# Minibinder substitutions against ribosomal RNA small subunit methyltransferase G

The target was bacterial ribosomal RNA small subunit methyltransferase G.

Target sequence: MHLNGRRVSRETQERLEHFVALFQKWARSINLTAPSTLDDAWNRHIADSAQIFQLQPAPFIWVDLGSGGGFPGVVTAILLAELGDGWVHLIESNHKKAAFLRTALRETGGRGSIHAIRIEDAPSIVENCDFVSARALADLGRLLAYVEPWALRNADLRAYFHKGRDYRAEIEKAHGGWGFDLLEHKSAVEQDSVVLEIFNLQRVA

Starting binder sequence: MSLLELLARLLKDFVIAFFKRVFGIELEEVTVAPRQRRGYPDTDSYELRFFFRREGKSYSLTVVLEVPRRR

In silico complex, binder last:
């Protein structure tokens, strides 16, 4: 199997497919946001999530904020399992969603743990990480505020955010309160969408 | 495709070939992406990132191209 032009093992493909099956089974009972049921919509959703890990395809420590239905956090955890090292801390305060995420990690063998806590409390539980990820959680300024405690502890920290077509306006607005460097990675699957890679984060004034 | 993007992609190919020929190391290109640096509004920049694994460890190489922005 190839995912965004990179090989994944047959075992990893099966683990990702199992995760999708679990998501579909649980989606109605715990209010998970589901993508379209069109033929290739799930492959695109998985590929979109995998793009974040594939920007750092090595055994690092991740924090995934507002993990929800496990995109990207569980996908990252499954890809780390292929490497046999690394870890993802999934932050999800809704207890029903957290229970789903625990089941998903257990059944797929994903390398990660779920913390059923508010994002604001996560830095006191997960003291250090290399990377932070988030999808569809908040505007960029709010996301940077969530990331700041880890950035203060790790000058090399990088954050990865999925953003839609209005991302340039979000960047401009965020610079009103934040200094940072960024990389813009075109989405591998969605036109006009990007993954923003943020680093050297500093609060301004 | 901008001239800087073309240069970045040519450099990517050179770096991969150089590591293979000189060190016997198979680099895997991870990204070639435009980079914005705070405090450098008059520069255009690209970051190239490469990875390889050896004996169970992961290594990376990062190359940054920066040039004055055209007016």
């Amino acid at each position: 199997m190839h995912l965004n032009g990179r090989r994944v093992s047959r075992e990893t493909q099966e683990r990702l497919e199992h995760f999708v099956a679990l998501f579909q089974k649980w989606a109605r009972s715990i209010n998970l946001t589901a993508p379209s049921t069109l033929d290739d919509a799930w492959n695109r959703h998985i590929a979109d999530s995998a793009q974040i890990f594939q920007l750092q395809p090595a055994p690092f420590i991740w924090v995934d904020l507002g993990s929800g239905g496990g995109f990207p956090g569980v996908v990252t955890a499954i890809l780390l399992a292929e490497l046999g090292d690394g870890w993802v801390h999934l932050i999800e305060s809704n207890h029903k969603k957290a229970a789903f995420l625990r089941t998903a990690l257990r059944e797929t063998g994903g390398r990660g743990s779920i913390h059923a806590i508010r994002i604001e409390d996560a830095p006191s539980i997960v003291e250090n990480c290399d990377f932070v990820s988030a999808r569809a959680l908040a505007d960029l300024g709010r996301l940077l505020a969530y990331v700041e405690p880890w950035a203060l502890r790790n000058a090399d920290l990088r954050a990865y955010f999925h953003k839609g077509r209005d991302y340039r306006a979000e960047i401009e607005k965020a610079h009103g309160g934040w200094g940072f460097d960024l990389l813009e990675h075109k989405s591998a699957v969605e036109q006009d969408s990007v993954v923003l890679e943020i680093f050297n984060l500093q609060r301004v004034a | 495709m901008s001239l800087l993007e073309l240069l970045a992609r040519l450099l990517k190919d050179f770096v991969i070939a150089f590591f293979k020929r000189v060190f016997g190391i198979e680099l895997e290109e991870v990204t070639v992406a435009p980079r914005q640096r705070r405090g450098y509004p008059d520069t255009d920049s690209y970051e190239l990132r490469f990875f390889f694994r050896r004996e169970g460890k992961s290594y990376s190489l990062t190359v940054v191209l920066e040039v004055p922005r055209r007016r």

All structures and binding changes described here were predicted by computation, and none was observed experimentally.

## 1. Positions 47 and 58

Changing the binder from E to K at position 47 and S to T at position 58 was computed to be highly unfavorable. Binder E47 had formed a salt bridge with target R158, while binder S58 lay against target A58. The mutant could not be placed reliably. Lysine may have repelled the arginine, but neither substitution was tested alone.

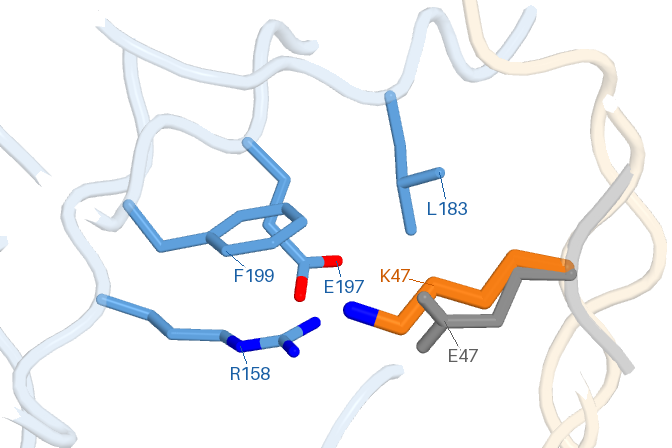
E to K at position 47, overlaid on the earlier pose, with the old side chain gray, the new one orange, and target R158, L183, E197 and F199 blue. The close-ups each come from a single predicted structure, whose polar contacts are dashed; the discussion ignores those that don't recur across predictions.

## 2. Positions 29 and 58

With E to K at position 29 and S to T at position 58, the mutant was inferior to the start by the score. Binder E29 had hydrogen-bonded to target R6 through its backbone, as lysine could in principle. No dependable pose emerged, leaving the cause unclear.

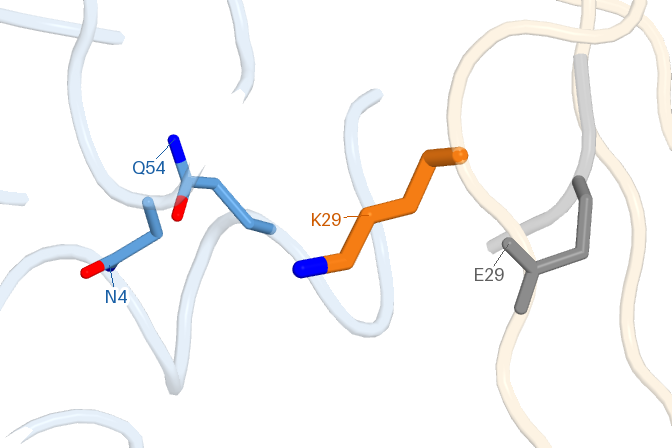
E to K at position 29, with target N4 and Q54.

## 3. Position 34

P to M at position 34 was far inferior by the score. Binder P34 had only grazed target L183, E184 and their neighbor L182, and the mutant's placement was uncertain. Such light contact suggested that proline mattered mainly by restricting the backbone of the binder's first strand.

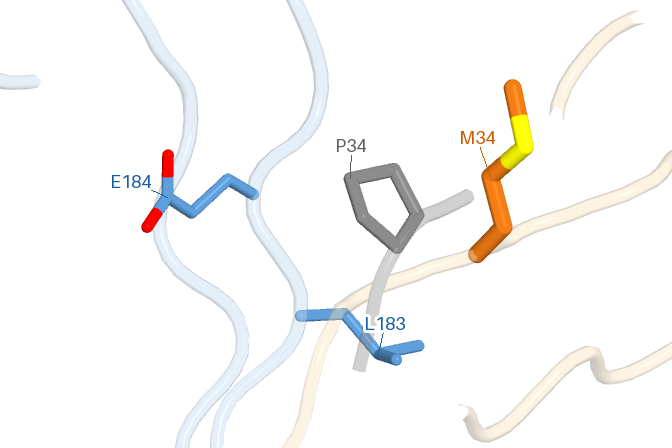
P to M at position 34, overlaid on the earlier pose beside target L183 and E184.

## 4. Position 34

P to A at position 34 was computed to be strongly unfavorable, again without a reliable pose. Since a small side chain fared poorly too, methionine's bulk was an insufficient explanation. Both results fitted a need for proline's backbone geometry.

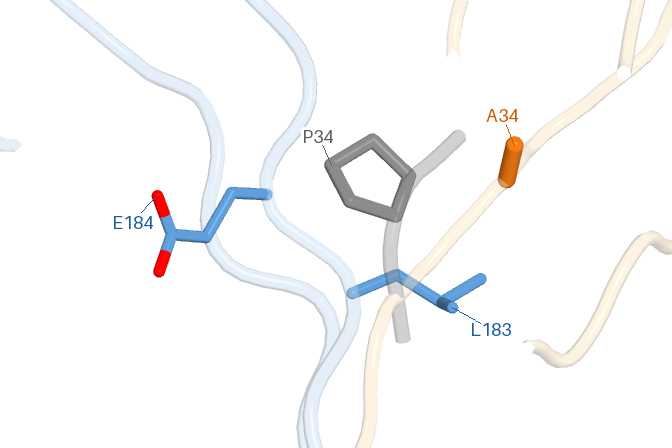
P to A at position 34, overlaid on the earlier pose beside target L183 and E184.

## 5. Position 49

The substitution R to Y at position 49 left the design far inferior by the score. Binder R49 had made a salt bridge with target E197 and a hydrogen bond to the backbone of target L55. The mutant's pose was unresolved, but a rigid, uncharged ring probably could not replace that pair of interactions.

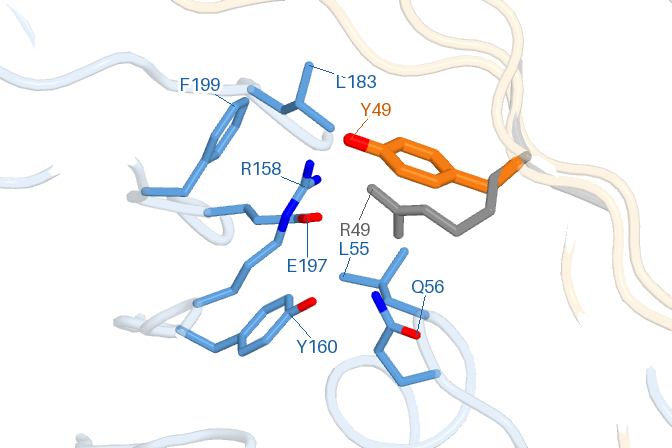
R to Y at position 49, overlaid on the earlier pose near target L55, R158 and E197.

## 6. Positions 49 and 58

R to K at position 49, paired with S to T at position 58, was computed to be unfavorable, so the start remained the best design so far. Binder K49 kept the bonds to target L55 and E197, and binder T58 touched target A58 and P59. Elsewhere, binder R38 shifted from target G179 to H175. These contacts did not clearly explain the decline, which either substitution could have caused.

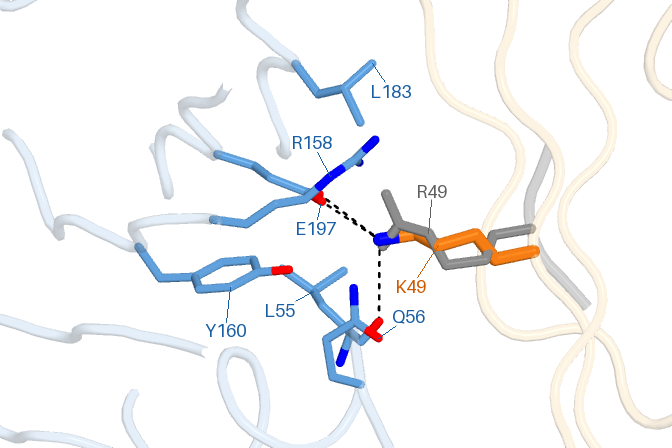
R to K at position 49, with target L55, Q56, R158 and E197.

## 7. Position 29

E to P at position 29 was far superior by the score and was carried forward. The backbone hydrogen bond to target R6 survived, binder T31 gained contact with target L55, and binder R53 lost its packing against target L83. Those changes seemed too small for the effect. Proline may have held the first strand in a suitable shape while its carbonyl still accepted the hydrogen bond.

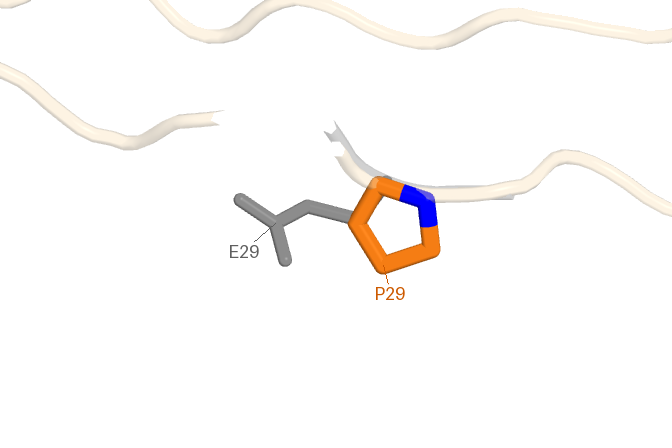
E to P at position 29, with no target residue near enough to be drawn.

## 8. Positions 16 and 51

A mutant combining I to P at position 16 with F to Y at position 51 was about level with the best design so far by the score, and was not kept. Position 16, in the binder's helix, had no persistent target contact before or after. Binder Y51 added a hydrogen bond to target Q56 but lost phenylalanine's contact with target F60. Proline usually disrupts helices, so opposing effects may have canceled, or both substitutions may have mattered little.

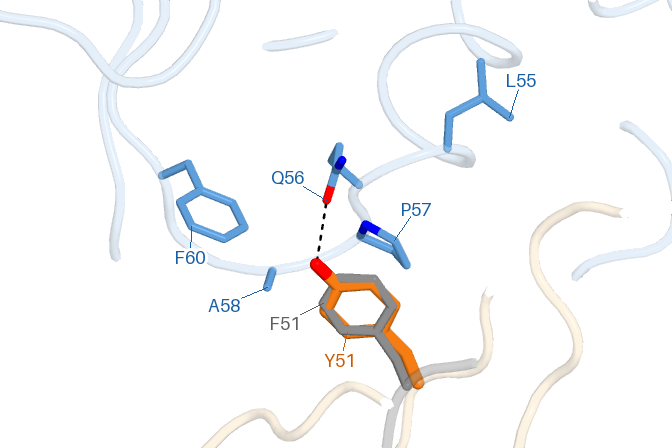
F to Y at position 51, with target Q56, P57, A58 and F60.

## 9. Position 31

T to Y at position 31 was computed to be unfavorable. Threonine had hydrogen-bonded to target H185, whereas tyrosine reached target E197 instead and added packing against target L183. Meanwhile, binder P34 and R38 lost their backbone hydrogen bonds to target E184 and D181, respectively. The larger ring perhaps pushed the binder out of alignment with this target strand.

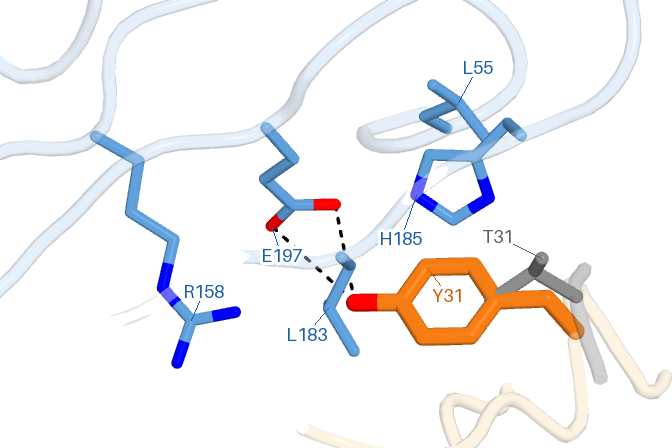
T to Y at position 31, with target L55, L183, H185 and E197.

## 10. Positions 36 and 38

Together, Q to R at position 36 and R to Y at position 38 were superior by the score, and both were kept. Binder R36 preserved the backbone pairing with target L182 and added a salt bridge to target E184. Where binder R38 had touched target G179 and F180, tyrosine nestled against target I171, H175, F180 and L182, pairing its backbone with that of F180.

Binder R37 also gained a salt bridge to target D181, although binder T31 and P34 lost hydrogen bonds. Complementary charge and aromatic packing both plausibly helped, but their shares could not be separated.

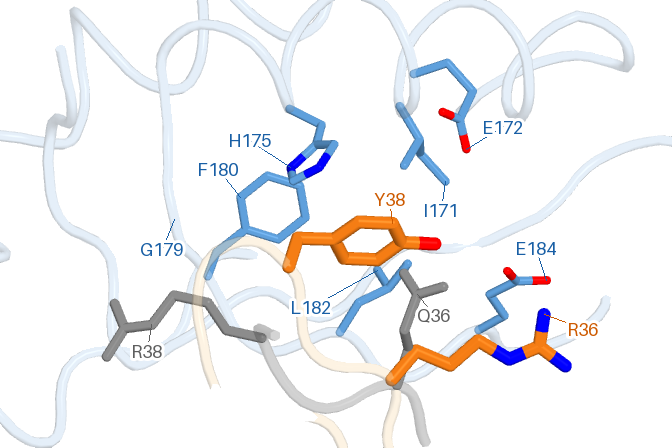
Q to R at position 36 and R to Y at position 38, with target I171, H175, F180, L182 and E184.

## 11. Position 37

By the score, R to N at position 37 was inferior to the best design so far. Arginine's packing and salt bridge with target D181 gave way to a hydrogen bond, and binder Y40 lost contacts with target F180 and N200. A short, neutral side chain apparently anchored this stretch less well.

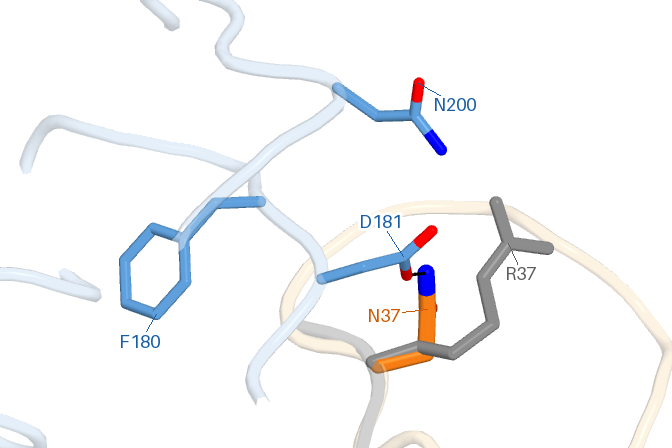
R to N at position 37, with target F180, D181 and N200.

## 12. Position 60

S to I at position 60 was computed to be favorable and joined the best design so far. Serine had made no lasting target contact, but isoleucine reached from the binder's fourth strand to target Q56, P57, A58 and F60. Its branched hydrocarbon probably suited this largely nonpolar loop. Binder T31 also regained its hydrogen bond to target H185.

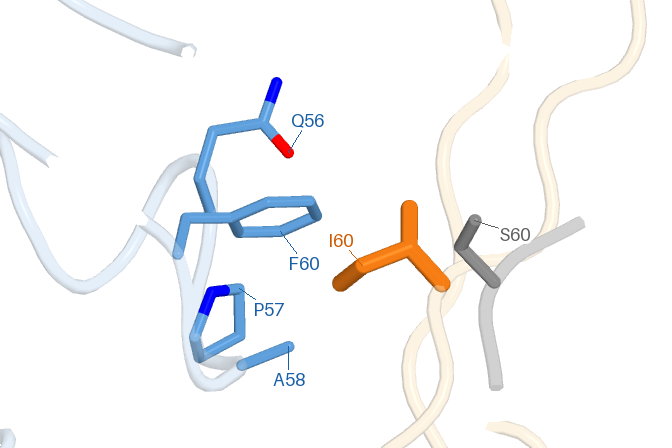
S to I at position 60, with target Q56, P57, A58 and F60.

## 13. Positions 30 and 31

Combining V to N at position 30 with T to Y at position 31 gave a mutant far inferior by the score. Binder V30 had rested against target L55 and P57, whereas the polar asparagine merely brushed target R6. Binder Y31 lacked the hydrogen bond to target H185, and binder I60 lost most of its loop contacts. Losing valine's packing probably compounded tyrosine's cost, though tyrosine had been tested alone only in an earlier design.

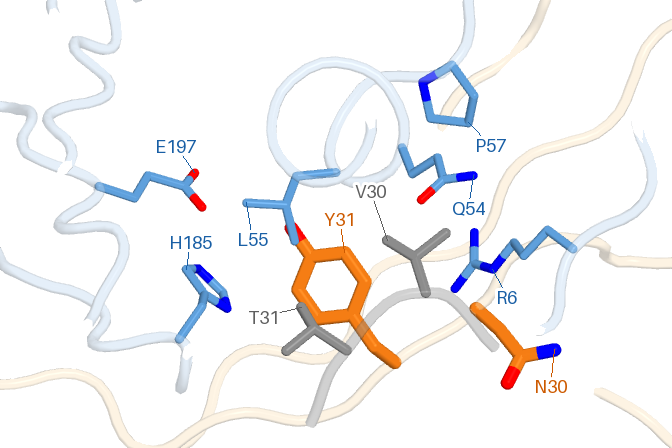
V to N at position 30 and T to Y at position 31, with target R6, L55, P57 and H185.

## 14. Position 53

R to I at position 53 was computed to be roughly neutral and was not retained. Arginine had only skimmed target L83, and isoleucine made no sustained target contact. The position appeared to contribute little to this interface.

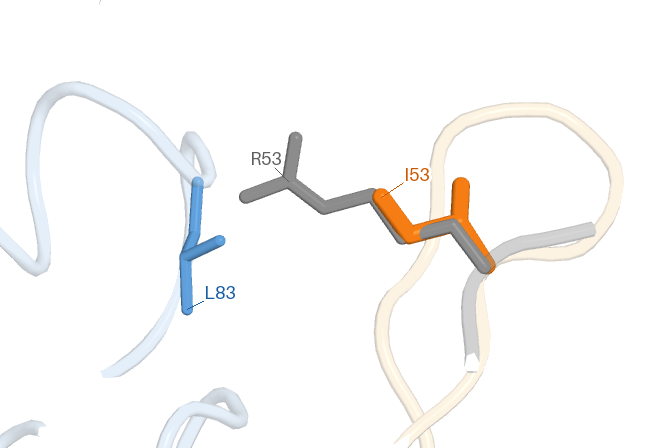
R to I at position 53, with target L83.

## 15. Position 37

R to K at position 37 left the design essentially unchanged by the score and was not carried forward. Lysine lost the salt bridge to target D181, and binder Y40 lost some packing, so the contacts did not explain the tie. Given asparagine's result, a positive charge near target D181 may have sufficed without a steady bridge.

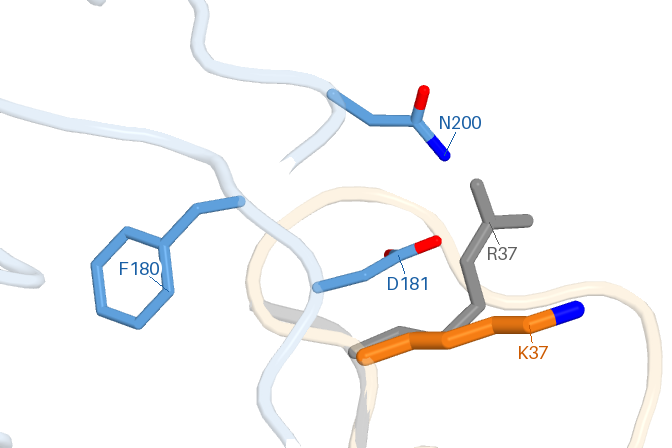
R to K at position 37, with target F180, D181 and N200.

## What the target wants from a binder

The best design overall was mutant 12, far superior to the start by the score and with a confidently predicted interface. It carried E to P at position 29, Q to R at position 36, R to Y at position 38 and S to I at position 60.

Final binder sequence: MSLLELLARLLKDFVIAFFKRVFGIELEPVTVAPRRRYGYPDTDSYELRFFFRREGKSYILTVVLEVPRRR

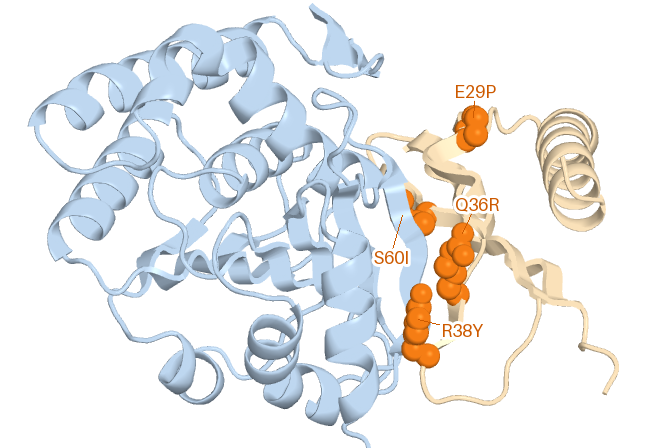
The whole final complex, with the target pale blue, the binder pale orange and side chains that differ from the start as orange spheres.

Along the target strand from F180 to H185, the predictions favored backbone pairing supported by matching side chains. The binder offered positive residues at 36 and 37 for target E184 and D181, an aromatic ring at 38 for the patch around target I171 and F180, and a small hydrogen-bonding threonine at 31 for target H185. The choices at 36 and 38 were supported only as a pair.

Across target L55 to F60, the predictions favored nonpolar binder residues such as V30 and I60. They also favored prolines at binder positions 29 and 34, probably for backbone shape, and keeping binder E47 and R49 opposite target R158 and E197.

They argued against tyrosine at binder position 31 or 49, asparagine at 37, and replacing proline at 34. Lysine at 29, 47 or 49, asparagine at 30 and threonine at 58 were also suspect, though each appeared only in double mutants.